Mutating a minibinder against acylphosphatase

The target is an acylphosphatase from Alphaproteobacteria.

Target sequence: MSGENPLTAVHAIFQGRVQGVGFRAFVLGLGRKSGLSGWVRNMPDGTVEALFAGDDAVVSLMLESCRRAPFPIRVDNMETFPAQMPLAEGFHVVA

Starting binder: SKDAEKAVEKMQKIAKKMKKEGASLEEIAKALAKEFMKFLKKNKGKASPKAILSFAKLMAFYIMNFDD

Co-folded model of the target and the binder:
Amino acid sequence: MSGENPLTAVHAIFQGRVQGVGFRAFVLGLGRKSGLSGWVRNMPDGTVEALFAGDDAVVSLMLESCRRAPFPIRVDNMETFPAQMPLAEGFHVVA
Amino acid sequence: SKDAEKAVEKMQKIAKKMKKEGASLEEIAKALAKEFMKFLKKNKGKASPKAILSFAKLMAFYIMNFDD
């Protein structure tokens, strides 16, 4: 961490009991409250994909909050990848 | 990060303890906001006061109503 005001974008893939159990609503709500930009969507293979962009520390906290999402959500695995900063501001559910 | 893992774990523990003690949503949210601010300070992160409190309040709501 450089000591400057770092911004980051992280692409995450969540596996587990993550569709049909309120996980997208959980991610959307926390994402909007965190001040991050990004999005969340269900994938045809049963996973949930998301982008989180903004302050590096806030993104880190957001990722761990999602990993520990409350029952009935169960995140069995979370993979993260560097991503490009999104053009759109705000946090959205996408198709 | 390990700091984010510890922070979320601590937030969950604090909220569960305060729930058992009969604390209100607002009391729990303030405690979680304090932990969020400590995490940001340690990690040189930035978030608005509104975001810190709003995030903490929603976290408190989920822990009070949906977490075991």

All structures and effects here were computed, and none was confirmed by experiment.

1. The first candidate changed binder alanine 4 to arginine and tyrosine 62 to tryptophan. Ala4, in helix 1, lay against target Ser60 and Glu64, and Tyr62, in helix 3, against target Phe26 and Pro70. Scored against the target, it showed a loss in predicted affinity. Arginine gained no partners. Tryptophan reached target Ala25, but binder Phe55, Met59 and Phe66 each lost a contact, suggesting that helix 3 sat less snugly.

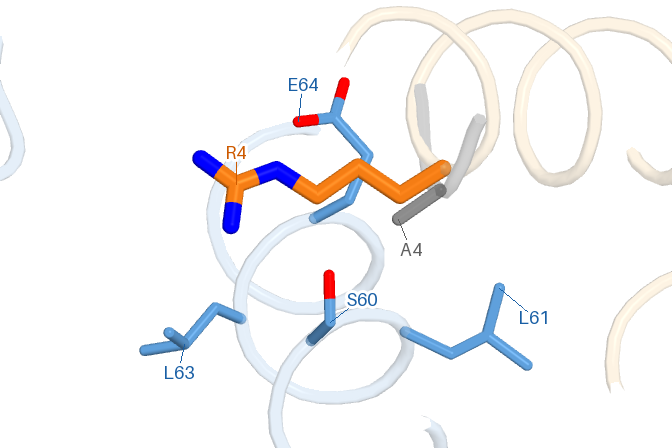
Alanine 4 to arginine near target Ser60 and Glu64, with the old side chain gray, the new one orange and target residues blue. In every panel, a dashed line is a polar contact in that particular model; the text counts only contacts that most of the models share.

2. Next came phenylalanine 39 to tryptophan and alanine 47 to arginine. Phe39, in helix 2, touched target Ala57 and Leu61, while the loop residue Ala47 grazed target Val58. With these introduced, the modelled interaction weakened sharply. Both new side chains hydrogen-bonded to the target backbone, but binder Phe55 left target Leu61 and binder Met59 left target Leu30. The added bulk may have disturbed that hydrophobic packing.

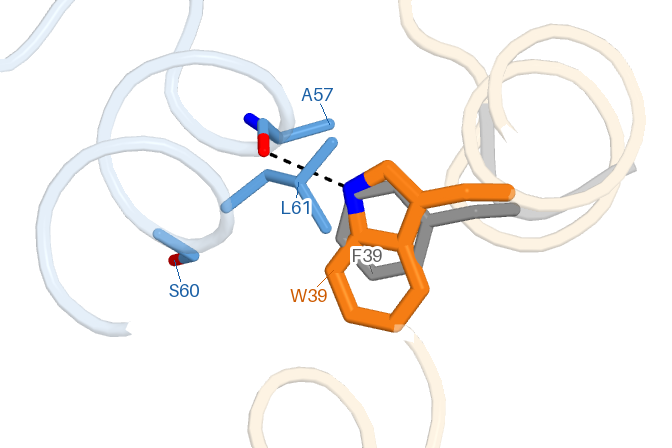
Phenylalanine 39 to tryptophan near target Ala57 and Leu61.

3. This candidate took alanine 51 to tryptophan and phenylalanine 55 to asparagine, both in helix 3. Ala51 touched target Ser34, and Phe55 lay among target Leu30, Lys33, Ser34 and Leu61. Predicted affinity decreased steeply, and the binder could not be placed reliably. Losing a central aromatic ring, crowding a small site, or both could have been responsible.

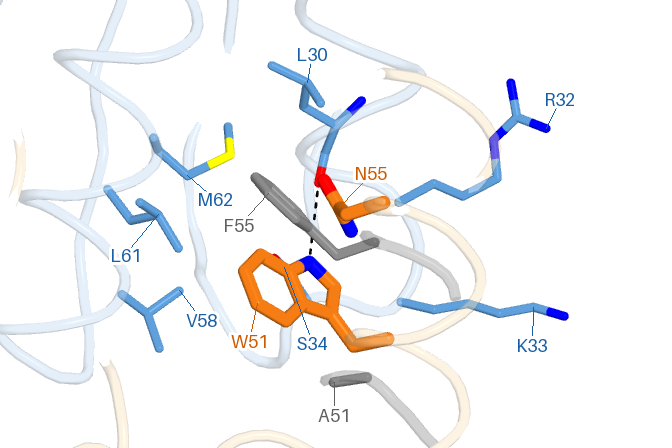
Phenylalanine 55 to asparagine and alanine 51 to tryptophan near target Leu30, Ser34 and Leu61.

4. Here the mutations were leucine 58 to glutamate and aspartate 67 to glutamate. Leu58, in helix 3, rested on target Gly29, Leu30 and Lys33, and Asp67, in the tail, on target Pro70. The variant was predicted to bind better and became the incumbent. Glu58 kept the packing and added a salt bridge to target Lys33, the likeliest source of the gain, while Glu67 only brushed Pro70. Binder Ser54 also hydrogen-bonded to the Lys33 backbone, and binder Phe55 reached target Met62.

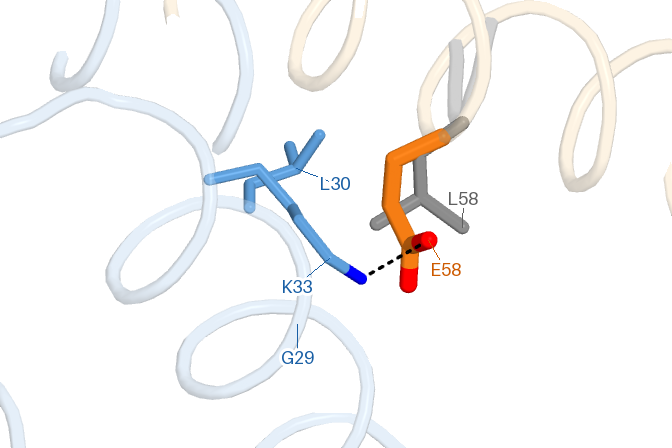
Leucine 58 to glutamate near target Gly29, Leu30 and Lys33.

5. Glutamate 5 to arginine was paired with glutamate 58 to tryptophan. Glu5, in helix 1, sat beside the like-charged target Glu64, and Glu58 paired with target Lys33. The binder was expected to bind far less tightly than the incumbent. Arg5 touched Glu64 without forming a salt bridge. Trp58 kept the packing but could not pair with Lys33, which probably mattered more than any repulsion relieved.

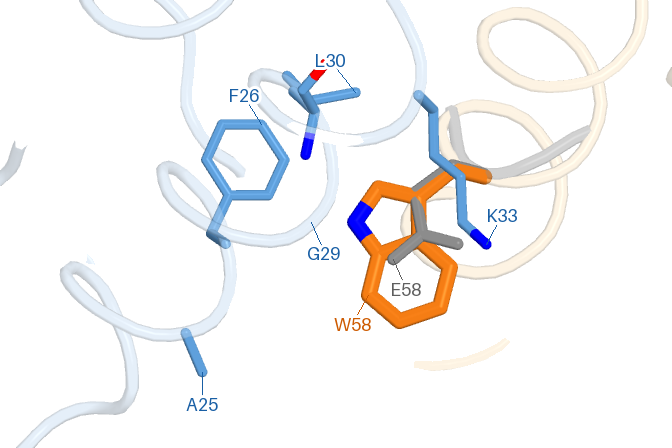
Glutamate 58 to tryptophan near target Gly29, Leu30 and Lys33.

6. Two loop mutations followed, glycine 45 to histidine and lysine 46 to asparagine. Gly45 skimmed target Asn5, Asp55 and Ala57, while Lys46 touched Asn5 and hydrogen-bonded to Asp55 through its backbone. My read of the prediction was a large loss in affinity. His45 bonded to Asp55, but Asn46 did not, and hydrogen bonds from binder Gln12 and Ser54 also went. Replacing the flexible glycine may have reshaped the loop.

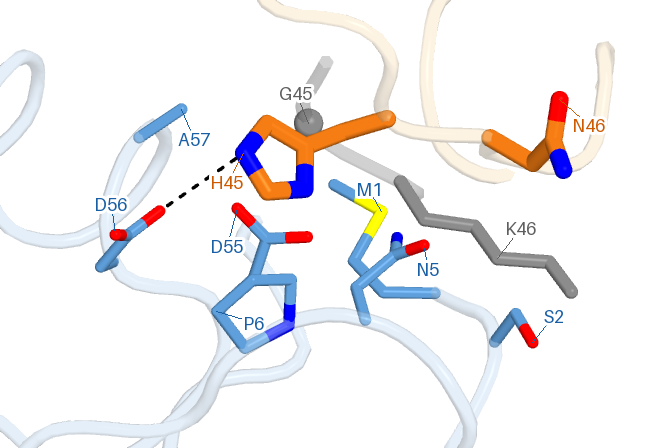
Glycine 45 to histidine and lysine 46 to asparagine near target Asn5 and Asp55.

7. In helix 1, alanine 4 to glycine came with glutamate 5 to asparagine. The old residues touched target Ser60 and Glu64, respectively. The computed result was essentially no change in affinity, so the incumbent stayed. Gly4 made little contact, while Asn5 removed the like-charge pairing and hydrogen-bonded to target Arg68. Small gains and losses may have cancelled.

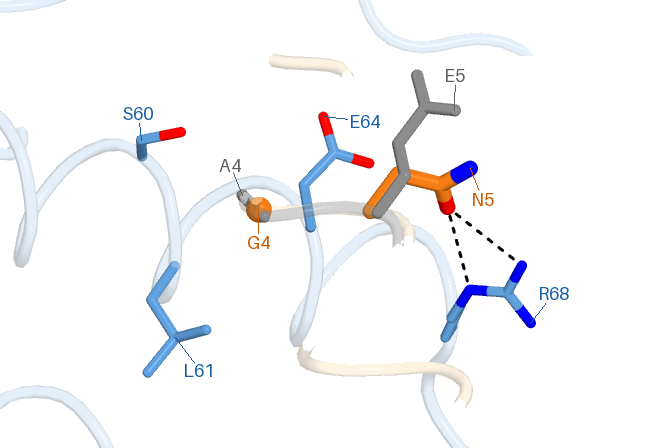
Glutamate 5 to asparagine and alanine 4 to glycine near target Ser60, Glu64 and Arg68.

8. The next candidate carried valine 8 to methionine and serine 54 to aspartate. Val8, in helix 1, nestled among target Leu61, Glu64, Ser65 and Arg68, and Ser54 bonded to the target's Lys33 backbone. The modelled interaction persisted about unaltered, and neither mutation was kept. Met8 held the same partners, as another nonpolar residue might. Asp54 lost the hydrogen bond, which suggested it was dispensable.

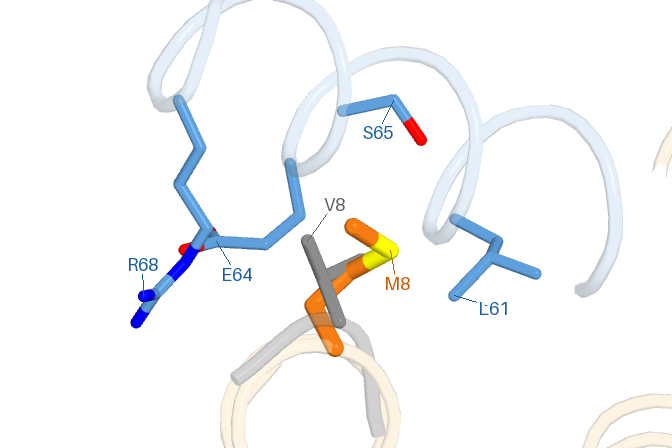
Valine 8 to methionine near target Leu61, Glu64, Ser65 and Arg68.

9. Lysine 44 to glutamine was tried with aspartate 68 to glutamate. Lys44, in the loop, grazed target Asn5, and the terminal Asp68 leaned on target Phe71. Predicted affinity was maintained, and the incumbent stood. Both contacts stayed as they were, consistent with mild substitutions at the rim.

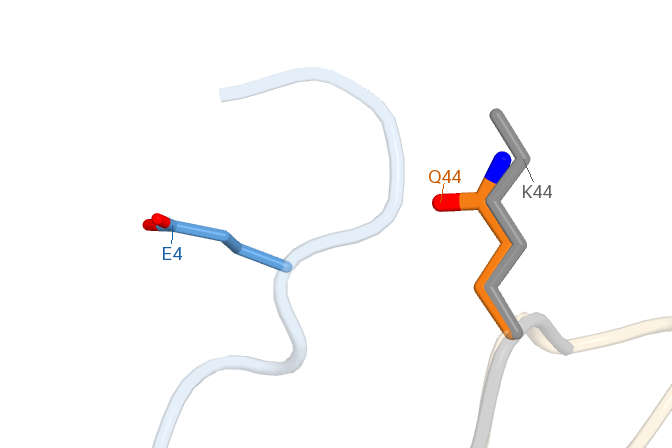
Lysine 44 to glutamine near target Glu4.

10. This candidate combined tyrosine 62 to tryptophan with glutamate 67 to aspartate, restoring the original tail. In the incumbent, Tyr62 packed only against target Phe26, and Glu67 brushed target Pro70. The variant was predicted to bind better and took over as incumbent. Trp62 spanned target Ala25, Phe26 and Pro70, while Asp67 made only glancing contact. The larger ring plausibly covered this nonpolar patch better. It had not helped in candidate 1, but there it came with Arg4 and without Glu58.

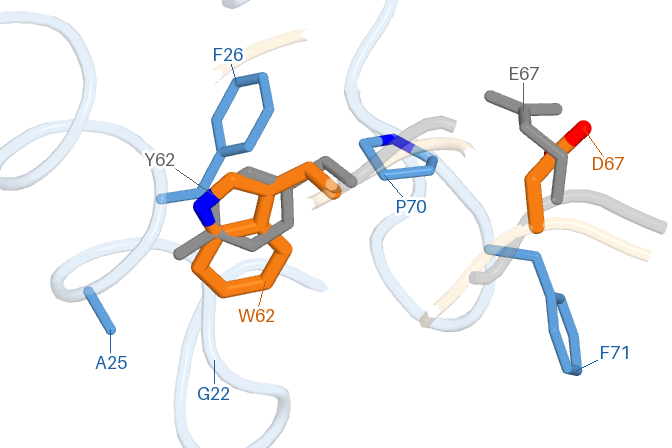
Tyrosine 62 to tryptophan and glutamate 67 to aspartate near target Ala25, Phe26 and Pro70.

11. Glutamate 5 to valine accompanied serine 54 to threonine. Glu5 touched target Glu64, and Ser54 bonded to the target's Lys33 backbone. The binder was expected to bind less tightly. Both interactions survived, so the contacts did not explain the loss. Valine and threonine are beta-branched and may have suited their helices poorly.

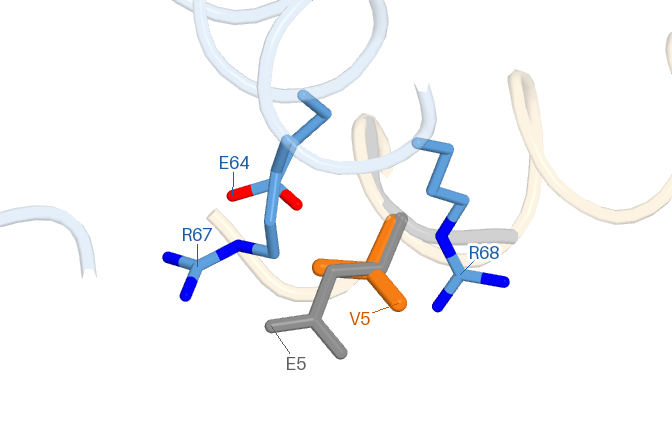
Glutamate 5 to valine near target Glu64, Arg67 and Arg68.

12. Then came phenylalanine 39 to methionine and methionine 59 to valine. Phe39 covered target Ala57 and Leu61, while Met59, in helix 3, skimmed target Leu30 and Ser65. I read the prediction as a loss in affinity. Val59 settled against Leu30, but Met39 and binder Val8 both lost touch with Leu61. Leaving that leucine less covered was a likely cost.

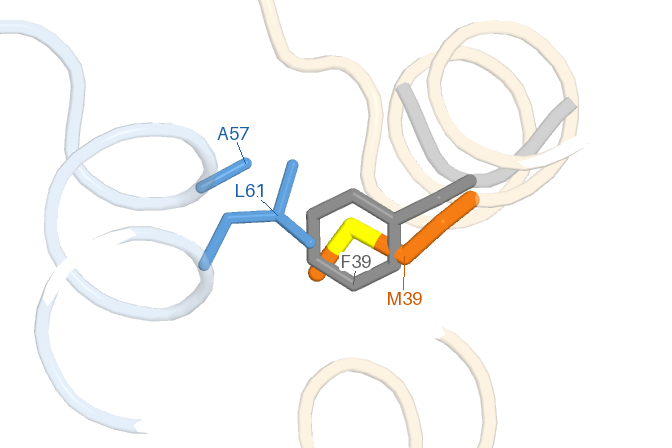
Phenylalanine 39 to methionine near target Ala57 and Leu61.

13. Phenylalanine 36 to methionine was joined by methionine 59 to tryptophan. Phe36, in helix 2, touched target Leu61, and Met59 lay loosely by target Leu30 and Ser65. Scoring gave a loss in predicted affinity. Met36 kept its contact, and Trp59 packed against both neighbors and hydrogen-bonded to Ser65. However, binder Val8 and Phe55 came off Leu61, so the new contacts apparently displaced more useful ones.

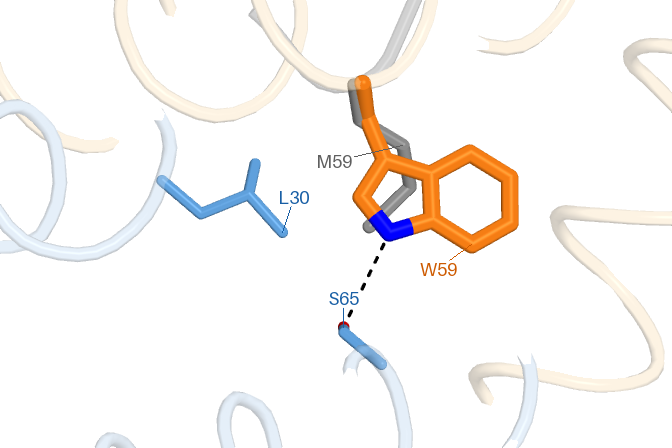
Methionine 59 to tryptophan near target Leu30 and Ser65.

14. This one changed phenylalanine 39 to glycine and lysine 46 to methionine. Phe39 rested on target Ala57 and Leu61, and the Lys46 backbone bonded to target Asp55. With both introduced, the modelled interaction weakened greatly. Met46 kept that bond and touched target Gly3. Gly39 held no lasting contact, and binder Val8 and Phe55 left Leu61, pointing to the missing ring as the probable cause.

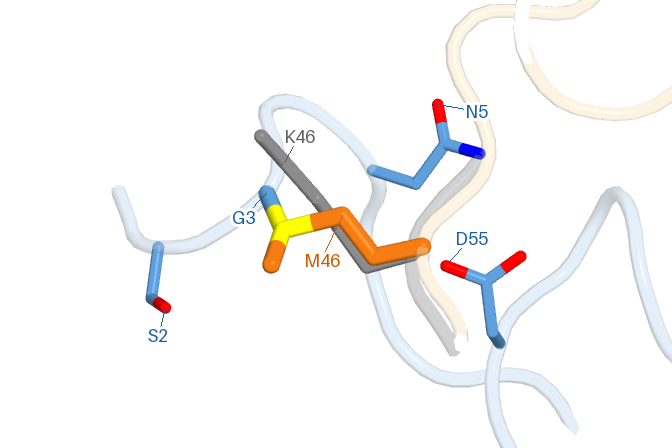
Lysine 46 to methionine near target Gly3 and Asp55.

15. In helix 3, phenylalanine 55 to leucine came with methionine 59 to phenylalanine. Phe55 reached target Leu30, Lys33, Ser34, Leu61 and Met62, whereas Met59 grazed target Leu30 and Ser65. Predicted affinity decreased sharply. Leu55 lost Leu61 and Met62, and Phe59 added nothing. Leucine seemed too short to bridge the two target helices.

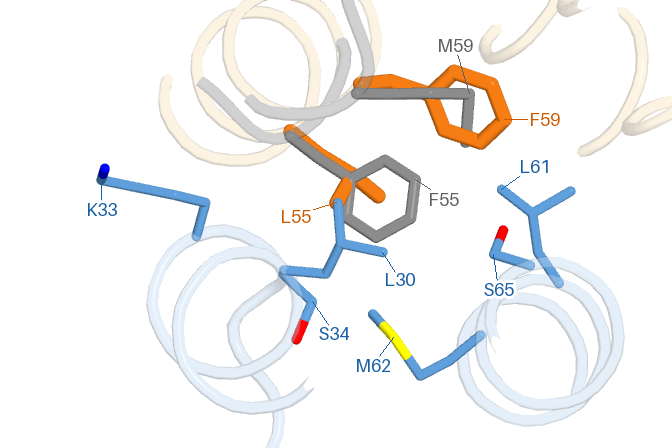
Phenylalanine 55 to leucine and methionine 59 to phenylalanine near target Leu30, Leu61 and Met62.

16. Glutamine 12 to leucine was paired with lysine 44 to arginine. Gln12, in helix 1, hydrogen-bonded to the backbone and side chain of target Arg68, and Lys44 brushed target Glu4 and Asn5. The variant was predicted to bind about equally and was not kept. Leu12 still lay against Arg68, while Arg44 found no stable partner. The lost hydrogen bonds were perhaps worth little in competition with water.

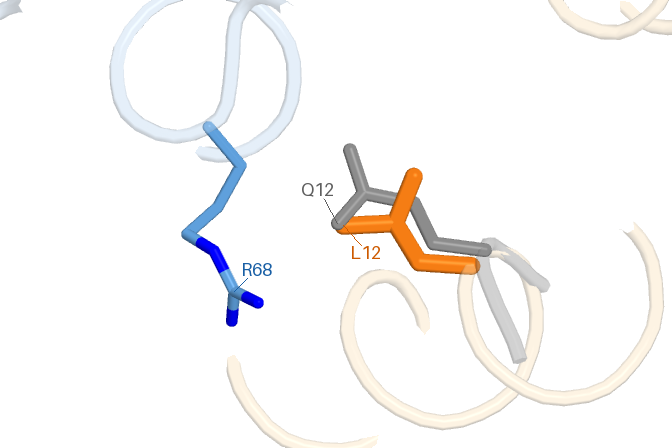
Glutamine 12 to leucine near target Arg68.

17. The mutations here were phenylalanine 36 to isoleucine and phenylalanine 55 to glutamate. Both rings touched target Leu61, and Phe55 also reached across to target Leu30. The binder was expected to bind far less tightly, and no trustworthy bound arrangement emerged. A charge among these nonpolar residues was probably costly, though Ile36 may have contributed.

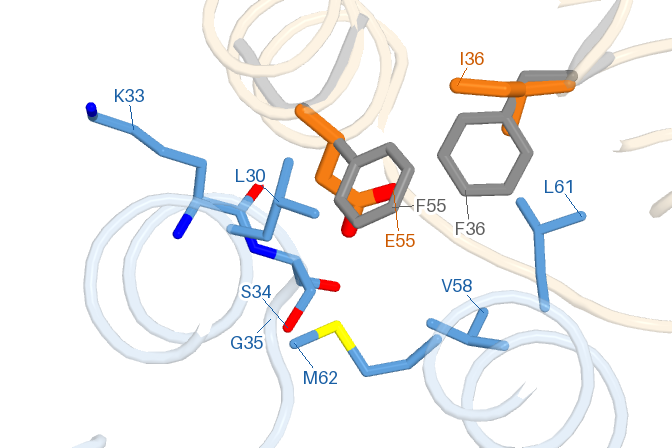
Phenylalanine 55 to glutamate and phenylalanine 36 to isoleucine, overlaid on the incumbent's pose, near target Leu30, Leu61 and Met62.

18. Glutamate 5 to lysine came with tryptophan 62 to tyrosine. Glu5 adjoined target Glu64, and Trp62 covered target Ala25, Phe26 and Pro70. My reading of the prediction was a loss in affinity. Lys5 formed no salt bridge, Tyr62 missed Ala25, and binder Phe55 lost target Met62. This fitted a preference for the larger ring without isolating it.

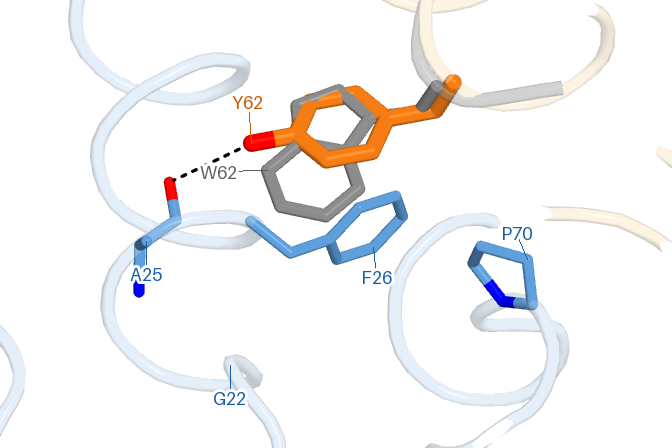
Tryptophan 62 to tyrosine near target Ala25, Phe26 and Pro70.

19. This candidate took alanine 7 to asparagine and glutamate 58 to arginine. Ala7, in helix 1, skimmed target Leu61, and Glu58 paired with target Lys33. The computed outcome was a large loss in affinity. Asn7 pressed a polar group against Leu61, while Arg58 replaced the salt bridge with a like charge. Either could have hurt, though the charge reversal looked the stronger suspect.

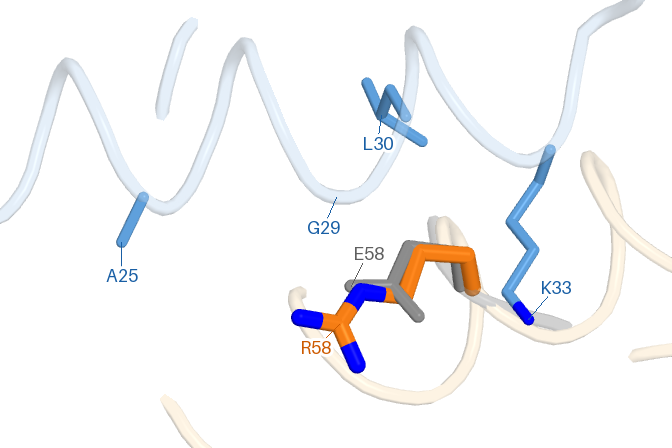
Glutamate 58 to arginine near target Gly29, Leu30 and Lys33.

The best design was candidate 10, which differed from the start by leucine 58 to glutamate and tyrosine 62 to tryptophan. It had a confidently modelled interface and was predicted to bind better than the starting binder.

Final binder: SKDAEKAVEKMQKIAKKMKKEGASLEEIAKALAKEFMKFLKKNKGKASPKAILSFAKEMAFWIMNFDD

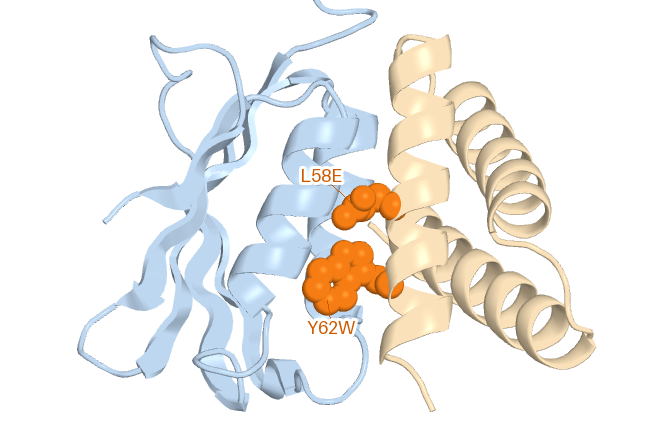
The final complex, with the target pale blue, the binder pale orange and the side chains that differ from the start as orange spheres.

Mutations always came in pairs, so preferences at single positions are inferences. The predictions favored a hydrophobic center, with binder Phe55 bridging target Leu30, Leu61 and Met62, and binder Phe36, Phe39 and a nonpolar residue at position 8 closing around Leu61. Beside it, they favored glutamate at binder position 58 for target Lys33, and tryptophan at position 62 for target Ala25, Phe26 and Pro70. Binder positions 12, 44 and 68 appeared tolerant of the substitutions tried.

The predictions argued against shrinking Phe55 or making it polar, replacing Phe39, giving up the negative charge at position 58, or altering the Gly45 and Lys46 loop pair. Removing the like charge at binder position 5 never yielded a predicted gain, and neither did new hydrogen bonds that came at the expense of packing around target Leu61.